Side-chain changes in a nanobody designed against a PhzF family protein

An exposed helical leucine, next in sequence to an arginine, typified the mix of greasy and charged surface at this site. The target was a PhzF family phenazine biosynthesis protein from Betaproteobacteria, possibly a single domain of it, and the binder was a nanobody. All structures and outcomes were computed, so statements about binding describe the predicted quality of an interface, without support from experiment.

Target sequence: MWIVAQLNDAASVLDLRPDFARLADLERRLGVTGLTVFGAREHGDDAAIEVRTFAPSCGVEEDPVCGSGNGSVAAFQWRRGLLPPGGTEYVAAQGRCVGRDGRVKISVDTNGTVSVGGSCVTSVEGSLTL

Starting nanobody, numbered sequentially rather than by an antibody scheme: QVQLQESGGGLVMTGGSLRLSCAVSGRIENVILVAWFRQAPGKEREFVSGMMWIDGSSYSADSVKDRFTISRDKTKNTVYLQMNSLKPEDTAVYYCAALALRRDGNGRLFIFEEYWGQGTQVTVSS

The predicted pose of the binder on its target:
């Protein structure tokens, strides 16, 4: 289970400086894997959103590229009606703050099935019915 | 800056039902999650059920997920915990908590703020 938070924009995402000790304590108390934040990039950029993933309770302060975190963002957007109903593909940028220039390809089909990085990632075994 | 007020606790028989309420007020625009915790005598406080504030998605601890349901009334900014098929081991003080996220004064850190209610006693007798 990921806490997903949408911020105003990509700059807001990149400006965050987490308190990892407090975040790890929160993750353990709430029984969640971690926190994924995202924000929109400028129109015309090579990626639609900027993503950062934090799981300090799992020993990963910031994950350079997190498939399950990006999957949770896609599911969040789908549940919120933020994606076209006919399905969509987009690119997420992740990892800049930890010295990586990651690009993650996300695909969401008409049933809300999310694929990450050109492979299908099932977030919940059995079904993810929206 | 966020205030939480629980109500609805009391004495109930095994197998009974109870509905707790948590009224959320103050600067609710920063709230990202509202959750219920409980603390039985001599035990550590444990997570019960939580709800993402913005979209209402919810999750519960495995021990209660088939008996307890979290919900909300958006018009009253109130979160509910419906507790069914109550057992003596559900006896505890139940706390409502809110998690808020804001940037610090210079805009460089995000700050988690935790707000807690006073708690409401639930006693399940056999």
């Amino acid at each position: 289970m990921w806490i997903v938070a949408q911020l105003n924009d990509a700059a807001s995402v990149l400006d965050l400086r987490p308190d990892f000790a407090r975040l790890a304590d929160l993750e353990r108390r709430l029984g969640v894997t971690g926190l994924t934040v995202f924000g929109a990039r400028e129109h015309g950029d090579d990626a639609a959103i900027e993503v950062r993933t934090f799981a300090p309770s799992c020993g990963v302060e910031e994950d350079p590229v997190c498939g399950s975190g990006n999957g949770s963002v896609a599911a969040f957007q789908w549940r919120r009606g933020l994606l076209p109903p006919g399905g969509t593909e987009y690119v997420a940028a992740q990892g800049r703050c930890v010295g990586r220039d990651g690009r993650v390809k996300i695909s969401v089909d008409t049933n809300g099935t999310v694929s990450v990085g050109g492979s299908c990632v099932t977030s919940v075994e059995g079904s993810l019915t929206l | 800056q966020v205030q939480l007020q629980e109500s609805g606790g009391g004495l109930v028989m095994t197998g009974g039902s109870l509905r707790l309420s948590c009224a959320v007020s103050g600067r609710i625009e920063n709230v990202i999650l509202v959750a219920w915790f409980r603390q039985a005598p001599g035990k550590e406080r444990e997570f019960v059920s939580g709800m993402m504030w913005i979209d209402g998605s919810s999750y519960s601890a495995d021990s209660v997920k088939d008996r307890f349901t979290i919900s909300r009334d958006k018009t009253k900014n109130t979160v509910y915990l419906q507790m069914n098929s109550l057992k003596p081991e559900d006896t505890a003080v139940y706390y409502c908590a809110a998690l808020a996220l804001r940037r610090d004064g210079n805009g460089r850190l995000f700050i988690f703020e935790e707000y807690w209610g006073q708690g409401t006693q639930v006693t399940v007798s056999s």

That leucine, target L30, lay against binder L33 in CDR1 and framework F37. CDR2 covered target M1, I3, V32, F76 and R80. CDR3 rested on target L16, R17, L23, L26 and L35, with a hydrogen bond to R22 and a salt bridge to R29.

The first step made the change Y59F in CDR2, and the modelled interface improved. Tyrosine had lain against target M1 and V32; phenylalanine kept both and reached L30, perhaps because a ring without a hydroxyl suited this nonpolar patch. The pose also shifted: binder D55 met target F76 and binder E113 paired with target R22, while binder I54 and F112 lost their packing against R80 and L26, respectively. This variant became the current lead.

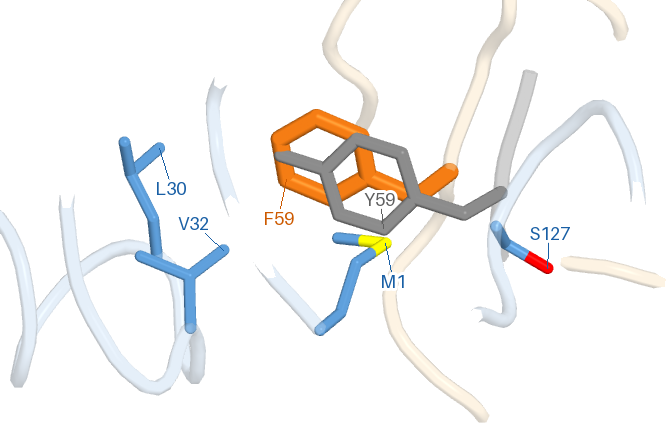
Y59F beside target M1, L30 and V32, with the old side chain gray, the new one orange and target residues blue. Dashes in these pictures mark polar contacts in a single prediction; the discussion ignores those that don't recur across predictions.

With I54P/F112V, predicted affinity increased. In CDR2, I54 had touched target A5, Q6 and F76 and bonded to R80 through its backbone, whereas proline sat against F76 and R80. In CDR3, F112 had contacted target L16, P18, L23, L35 and F54, whereas valine touched L26. As the pose moved, binder F110 settled onto target P18 and L35, binder S57 reached target R79, and binder F59 left target L30. Valine may have made room for F110 and proline may have stiffened its loop, but their effects were not separated. Both were carried forward.

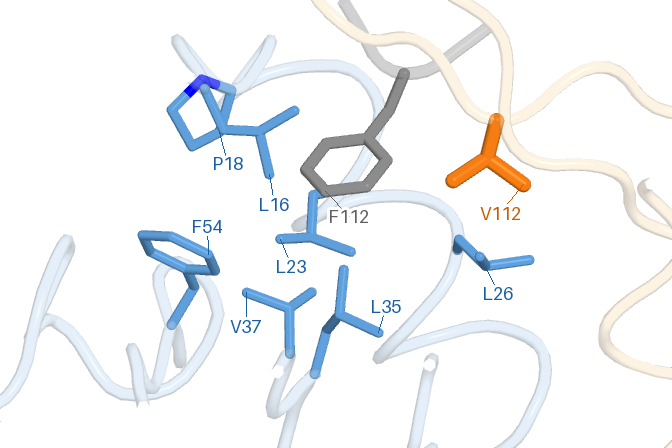
F112V among target L16, P18, L23, L26, L35 and F54.

I32V/S58A was predicted to be deleterious. Either residue at CDR1 position 32 only grazed target I3 and A5, and neither at CDR2 position 58 held a lasting contact. The differences appeared in CDR3, where I111 left target R22 and V112 exchanged contact with target L26 for a backbone hydrogen bond to R22. Contacts at the changed positions did not explain the result, and the pair was dropped.

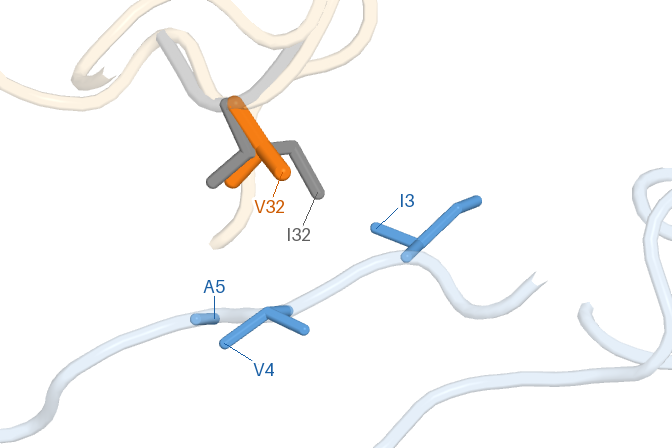
I32V near target I3, V4 and A5.

The next step, L109G in CDR3, gave a lower predicted affinity. Leucine had rested against target R17, which glycine scarcely reached. An arginine offers a nonpolar stem as well as a charge, so lost cover of that stem, or a looser loop, may have been responsible. L109 was retained.

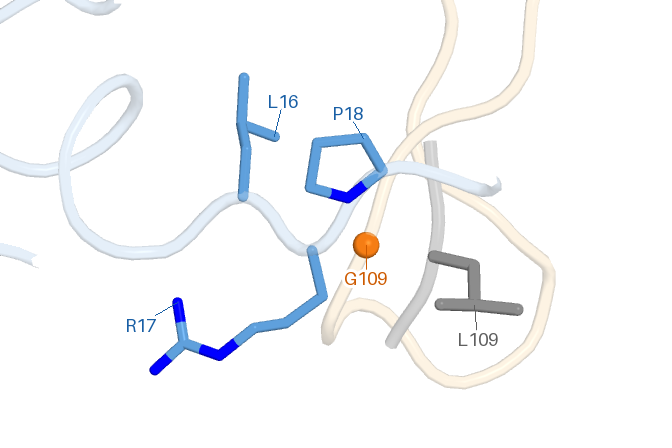
L109G beside target L16, R17 and P18.

After L33K/F110L, the modelled interface deteriorated sharply. In the current lead, L33 touched target L30, while F110 lay among target L16, R17, P18, L35 and F54 and made main-chain hydrogen bonds with R17 and D19. The variant could not be placed reliably, so its contacts were unknown. A charge beside a leucine and a smaller side chain in a broad hydrophobic patch were both plausible causes. Neither change was kept.

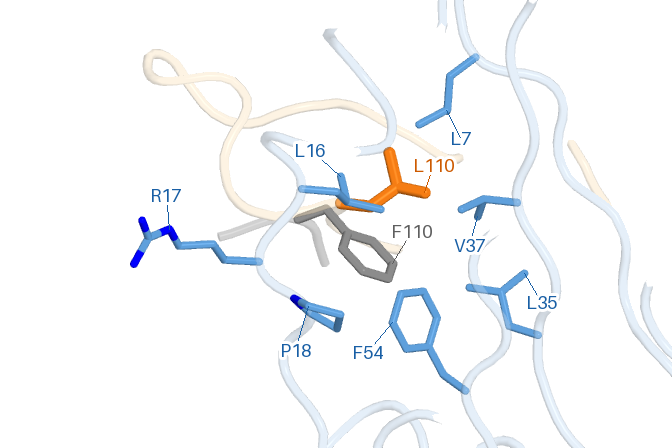
F110L, with the variant laid onto the earlier design's pose, near target L16, R17, P18, L35 and F54.

I32N caused a large decrease in predicted affinity. Where isoleucine had brushed target I3 and A5, asparagine formed a hydrogen bond to the backbone of V4. However, binder L109, I111 and V112 lost their packing against target R17, R22 and L26, respectively. The new bond apparently did not repay the cost of a polar group here or the loosening along CDR3, and I32 stayed.

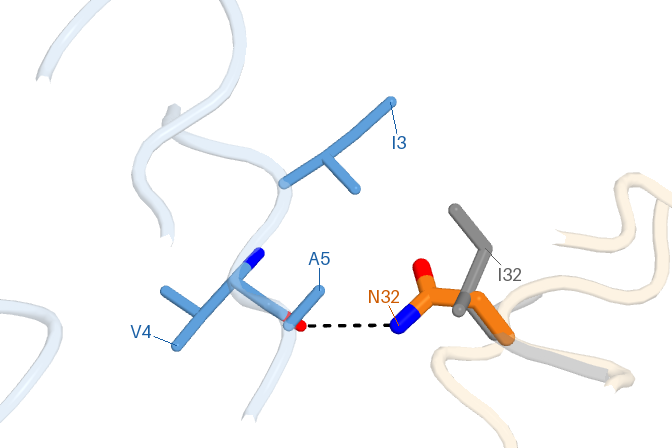
I32N alongside target I3, V4 and A5.

The pair S58T/L101G was predicted to be strongly deleterious. S58 had no persistent partner on the target, and L101 in CDR3 only skimmed target A5 and L7, yet the variant had no dependable pose. Such sparse contacts could not account for the result. Glycine may have unsettled CDR3, or branched threonine may have disturbed CDR2. The current lead was unchanged.

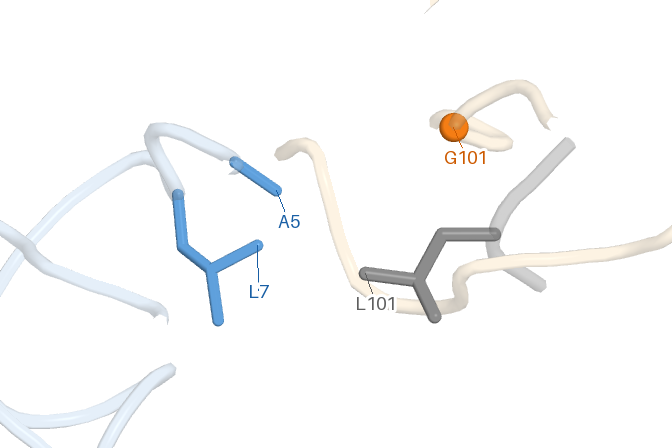
L101G near target A5 and L7.

For P54K/F59Y, predicted affinity was lower. Lysine kept proline's contact with target F76 but lost R80, whose positive charge may have repelled it. Tyrosine still lay on target M1 and V32 and added a hydrogen bond to the backbone of L30. Elsewhere, binder I32 and E114 gained target I3 and L26, respectively, and binder I111 lost target R22. The result agreed with the earlier preference for phenylalanine, although either change could have caused it. Both were discarded.

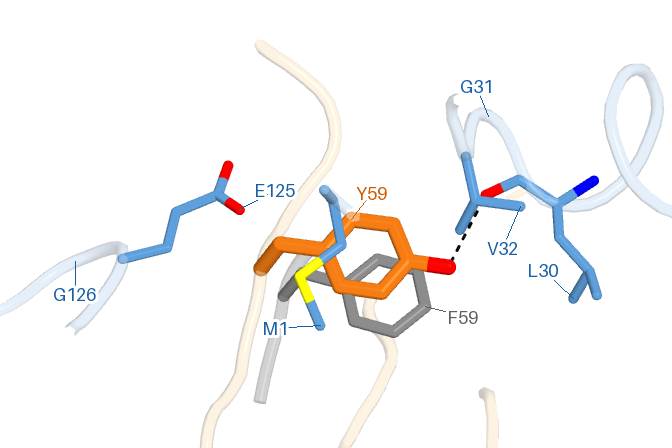
F59Y beside target M1, L30, G31 and V32.

S58T/F110E came next, and the modelled interface deteriorated greatly. Glutamate gave up the extensive packing and main-chain bonds of F110, keeping only a faint touch on target L16 and R17. Threonine made a main-chain bond with target G126, and other binder residues gained contacts with target A5, L7 and R80, but packing against R17, R22 and R79 was lost. A carboxylate probably suited the hydrophobic patch poorly, even with an arginine nearby. Still, S58T had now appeared in two severe setbacks and could not be cleared. The pair was set aside.

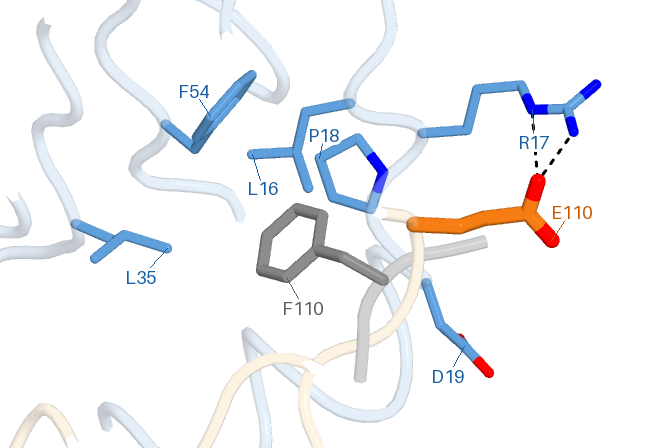
F110E among target L16, R17, P18, D19, L35 and F54.

M52Q/S57N, both in CDR2, was predicted to be beneficial. Methionine had leaned on target I3, whereas glutamine hydrogen-bonded to the backbone of V4. Asparagine preserved serine's contact with target R79, and the backbone of binder V112 gained a bond to target R22. An amide can pair with free backbone groups on a strand, and position 52 may have offered a better approach to V4 than position 32 had, although neither change was tested alone. Both entered the current lead.

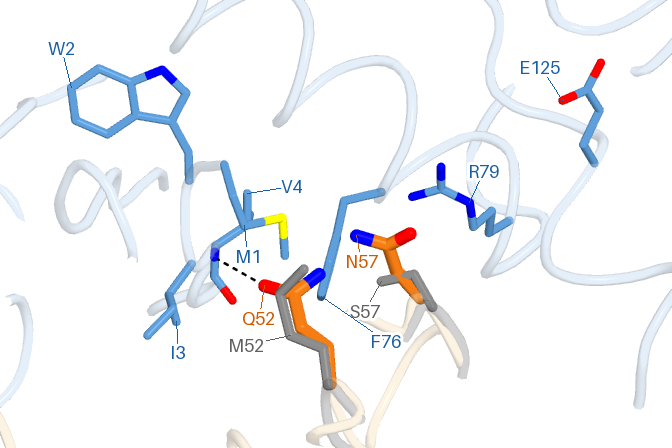
M52Q/S57N with target I3, V4, F76 and R79.

When L33A was introduced, predicted affinity decreased. Leucine had lain against target L30, whereas alanine made no stable contact, and no other contacts shifted. The methyl group was presumably too short to continue the hydrophobic packing, and leucine was kept.

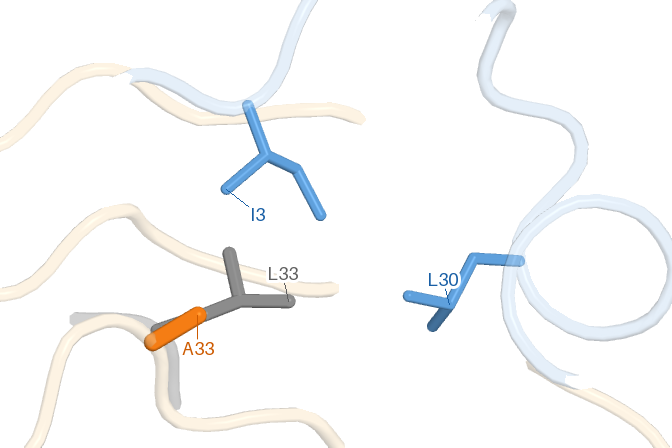
L33A near target I3 and L30.

The CDR3 pair L99I/R108V was predicted to be neutral. Isoleucine met target L26 as leucine had. R108 had formed a salt bridge with target D15 while lying close to the like charge of R17; valine lost both interactions and only brushed R17. Attraction and repulsion may have roughly cancelled. The current lead stood.

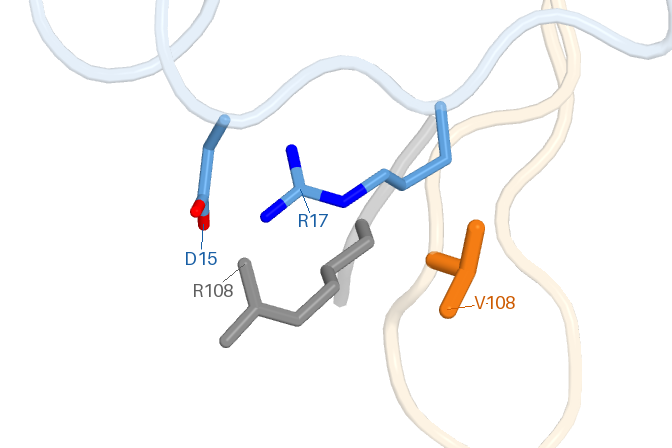
R108V beside target D15 and R17.

With L99I/R108K, predicted affinity was essentially unchanged. Isoleucine again touched target L26, although binder V112 lost its contact there. Lysine replaced arginine's charge interactions with a main-chain hydrogen bond to target R17, further suggesting that the bridge to target D15 gave little net advantage. Neither change was adopted.

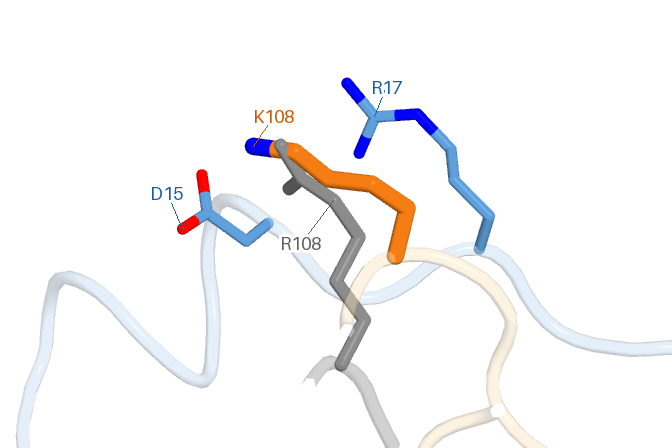
R108K beside target D15 and R17.

I111L in CDR3 left the modelled interface about as good as before. In the current lead, isoleucine had no consistent contact with the target, and leucine only grazed target D19 and R22, probably burying too little surface to matter. I111 remained.

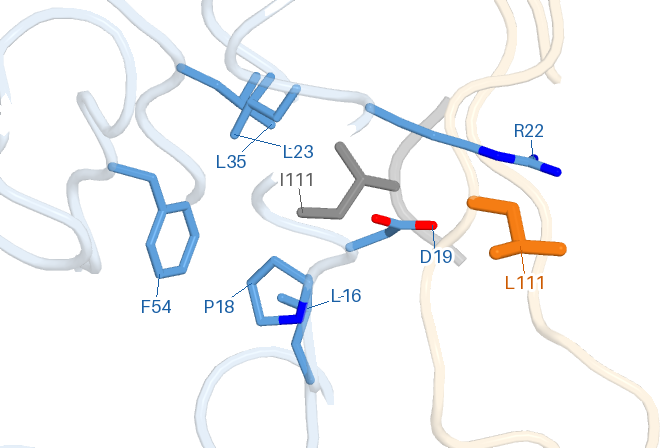
I111L near target P18, D19, R22 and L23.

I111V was predicted to be neutral as well. Valine settled against target P18, a contact isoleucine lacked, without evident benefit. The position seemed tolerant of similar aliphatic side chains, and the change was not carried forward.

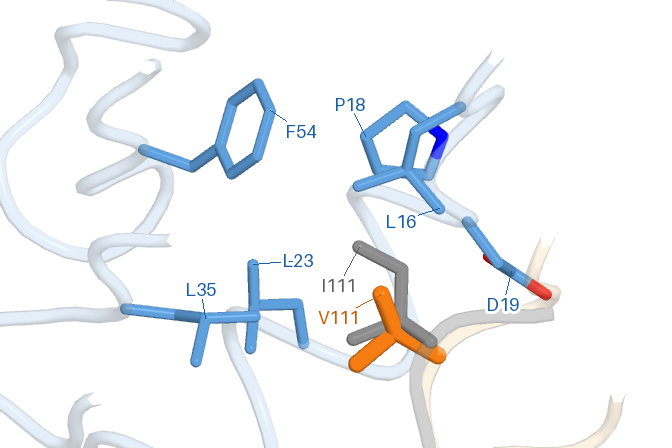
I111V near target L16, P18, D19 and L23.

The best design overall carried M52Q/I54P/S57N/Y59F/F112V. Its interface was modelled with confidence, and its predicted affinity was far higher than that of the starting nanobody.

Final sequence: QVQLQESGGGLVMTGGSLRLSCAVSGRIENVILVAWFRQAPGKEREFVSGMQWPDGNSFSADSVKDRFTISRDKTKNTVYLQMNSLKPEDTAVYYCAALALRRDGNGRLFIVEEYWGQGTQVTVSS

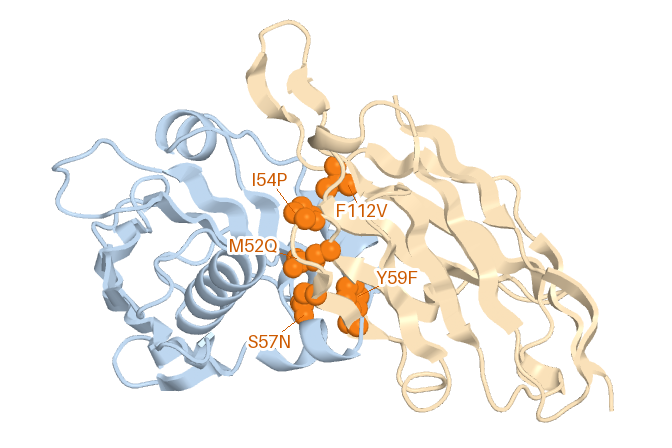
The whole final complex, with the target pale blue, the binder pale orange and side chains that differ from the start as orange spheres.

The predictions favored a binder that covered target L26 and L30 with nonpolar side chains. Binder L33, F37 and F47 gathered on L30, with leucine preferred to alanine at 33, while binder L99 and V112 met L26. Phenylalanine was preferred to tyrosine at binder position 59, against target M1 and V32. Proline at 54 with valine at 112 was favored as a pair, as was glutamine at 52 with asparagine at 57. The resulting CDR2 bonded to the backbone of target V4 and lay across F76, R79 and R80. Binder D55 and E114 formed salt bridges with target R79 and R29, respectively, though neither was varied.

The predictions also favored keeping binder I32 and L109, and probably the aromatic F110, although none was among the main contacts of the final model. Binder positions 99, 108 and 111 tolerated the substitutions tried. The changes to avoid were trimming L33 or L109 and placing asparagine at 32, and, on the weaker evidence of paired changes, charges at 33, 54 or 110, glycine at 101 and substitutions at 58. An added hydrogen bond did not by itself ensure higher predicted affinity, particularly when packing elsewhere was lost.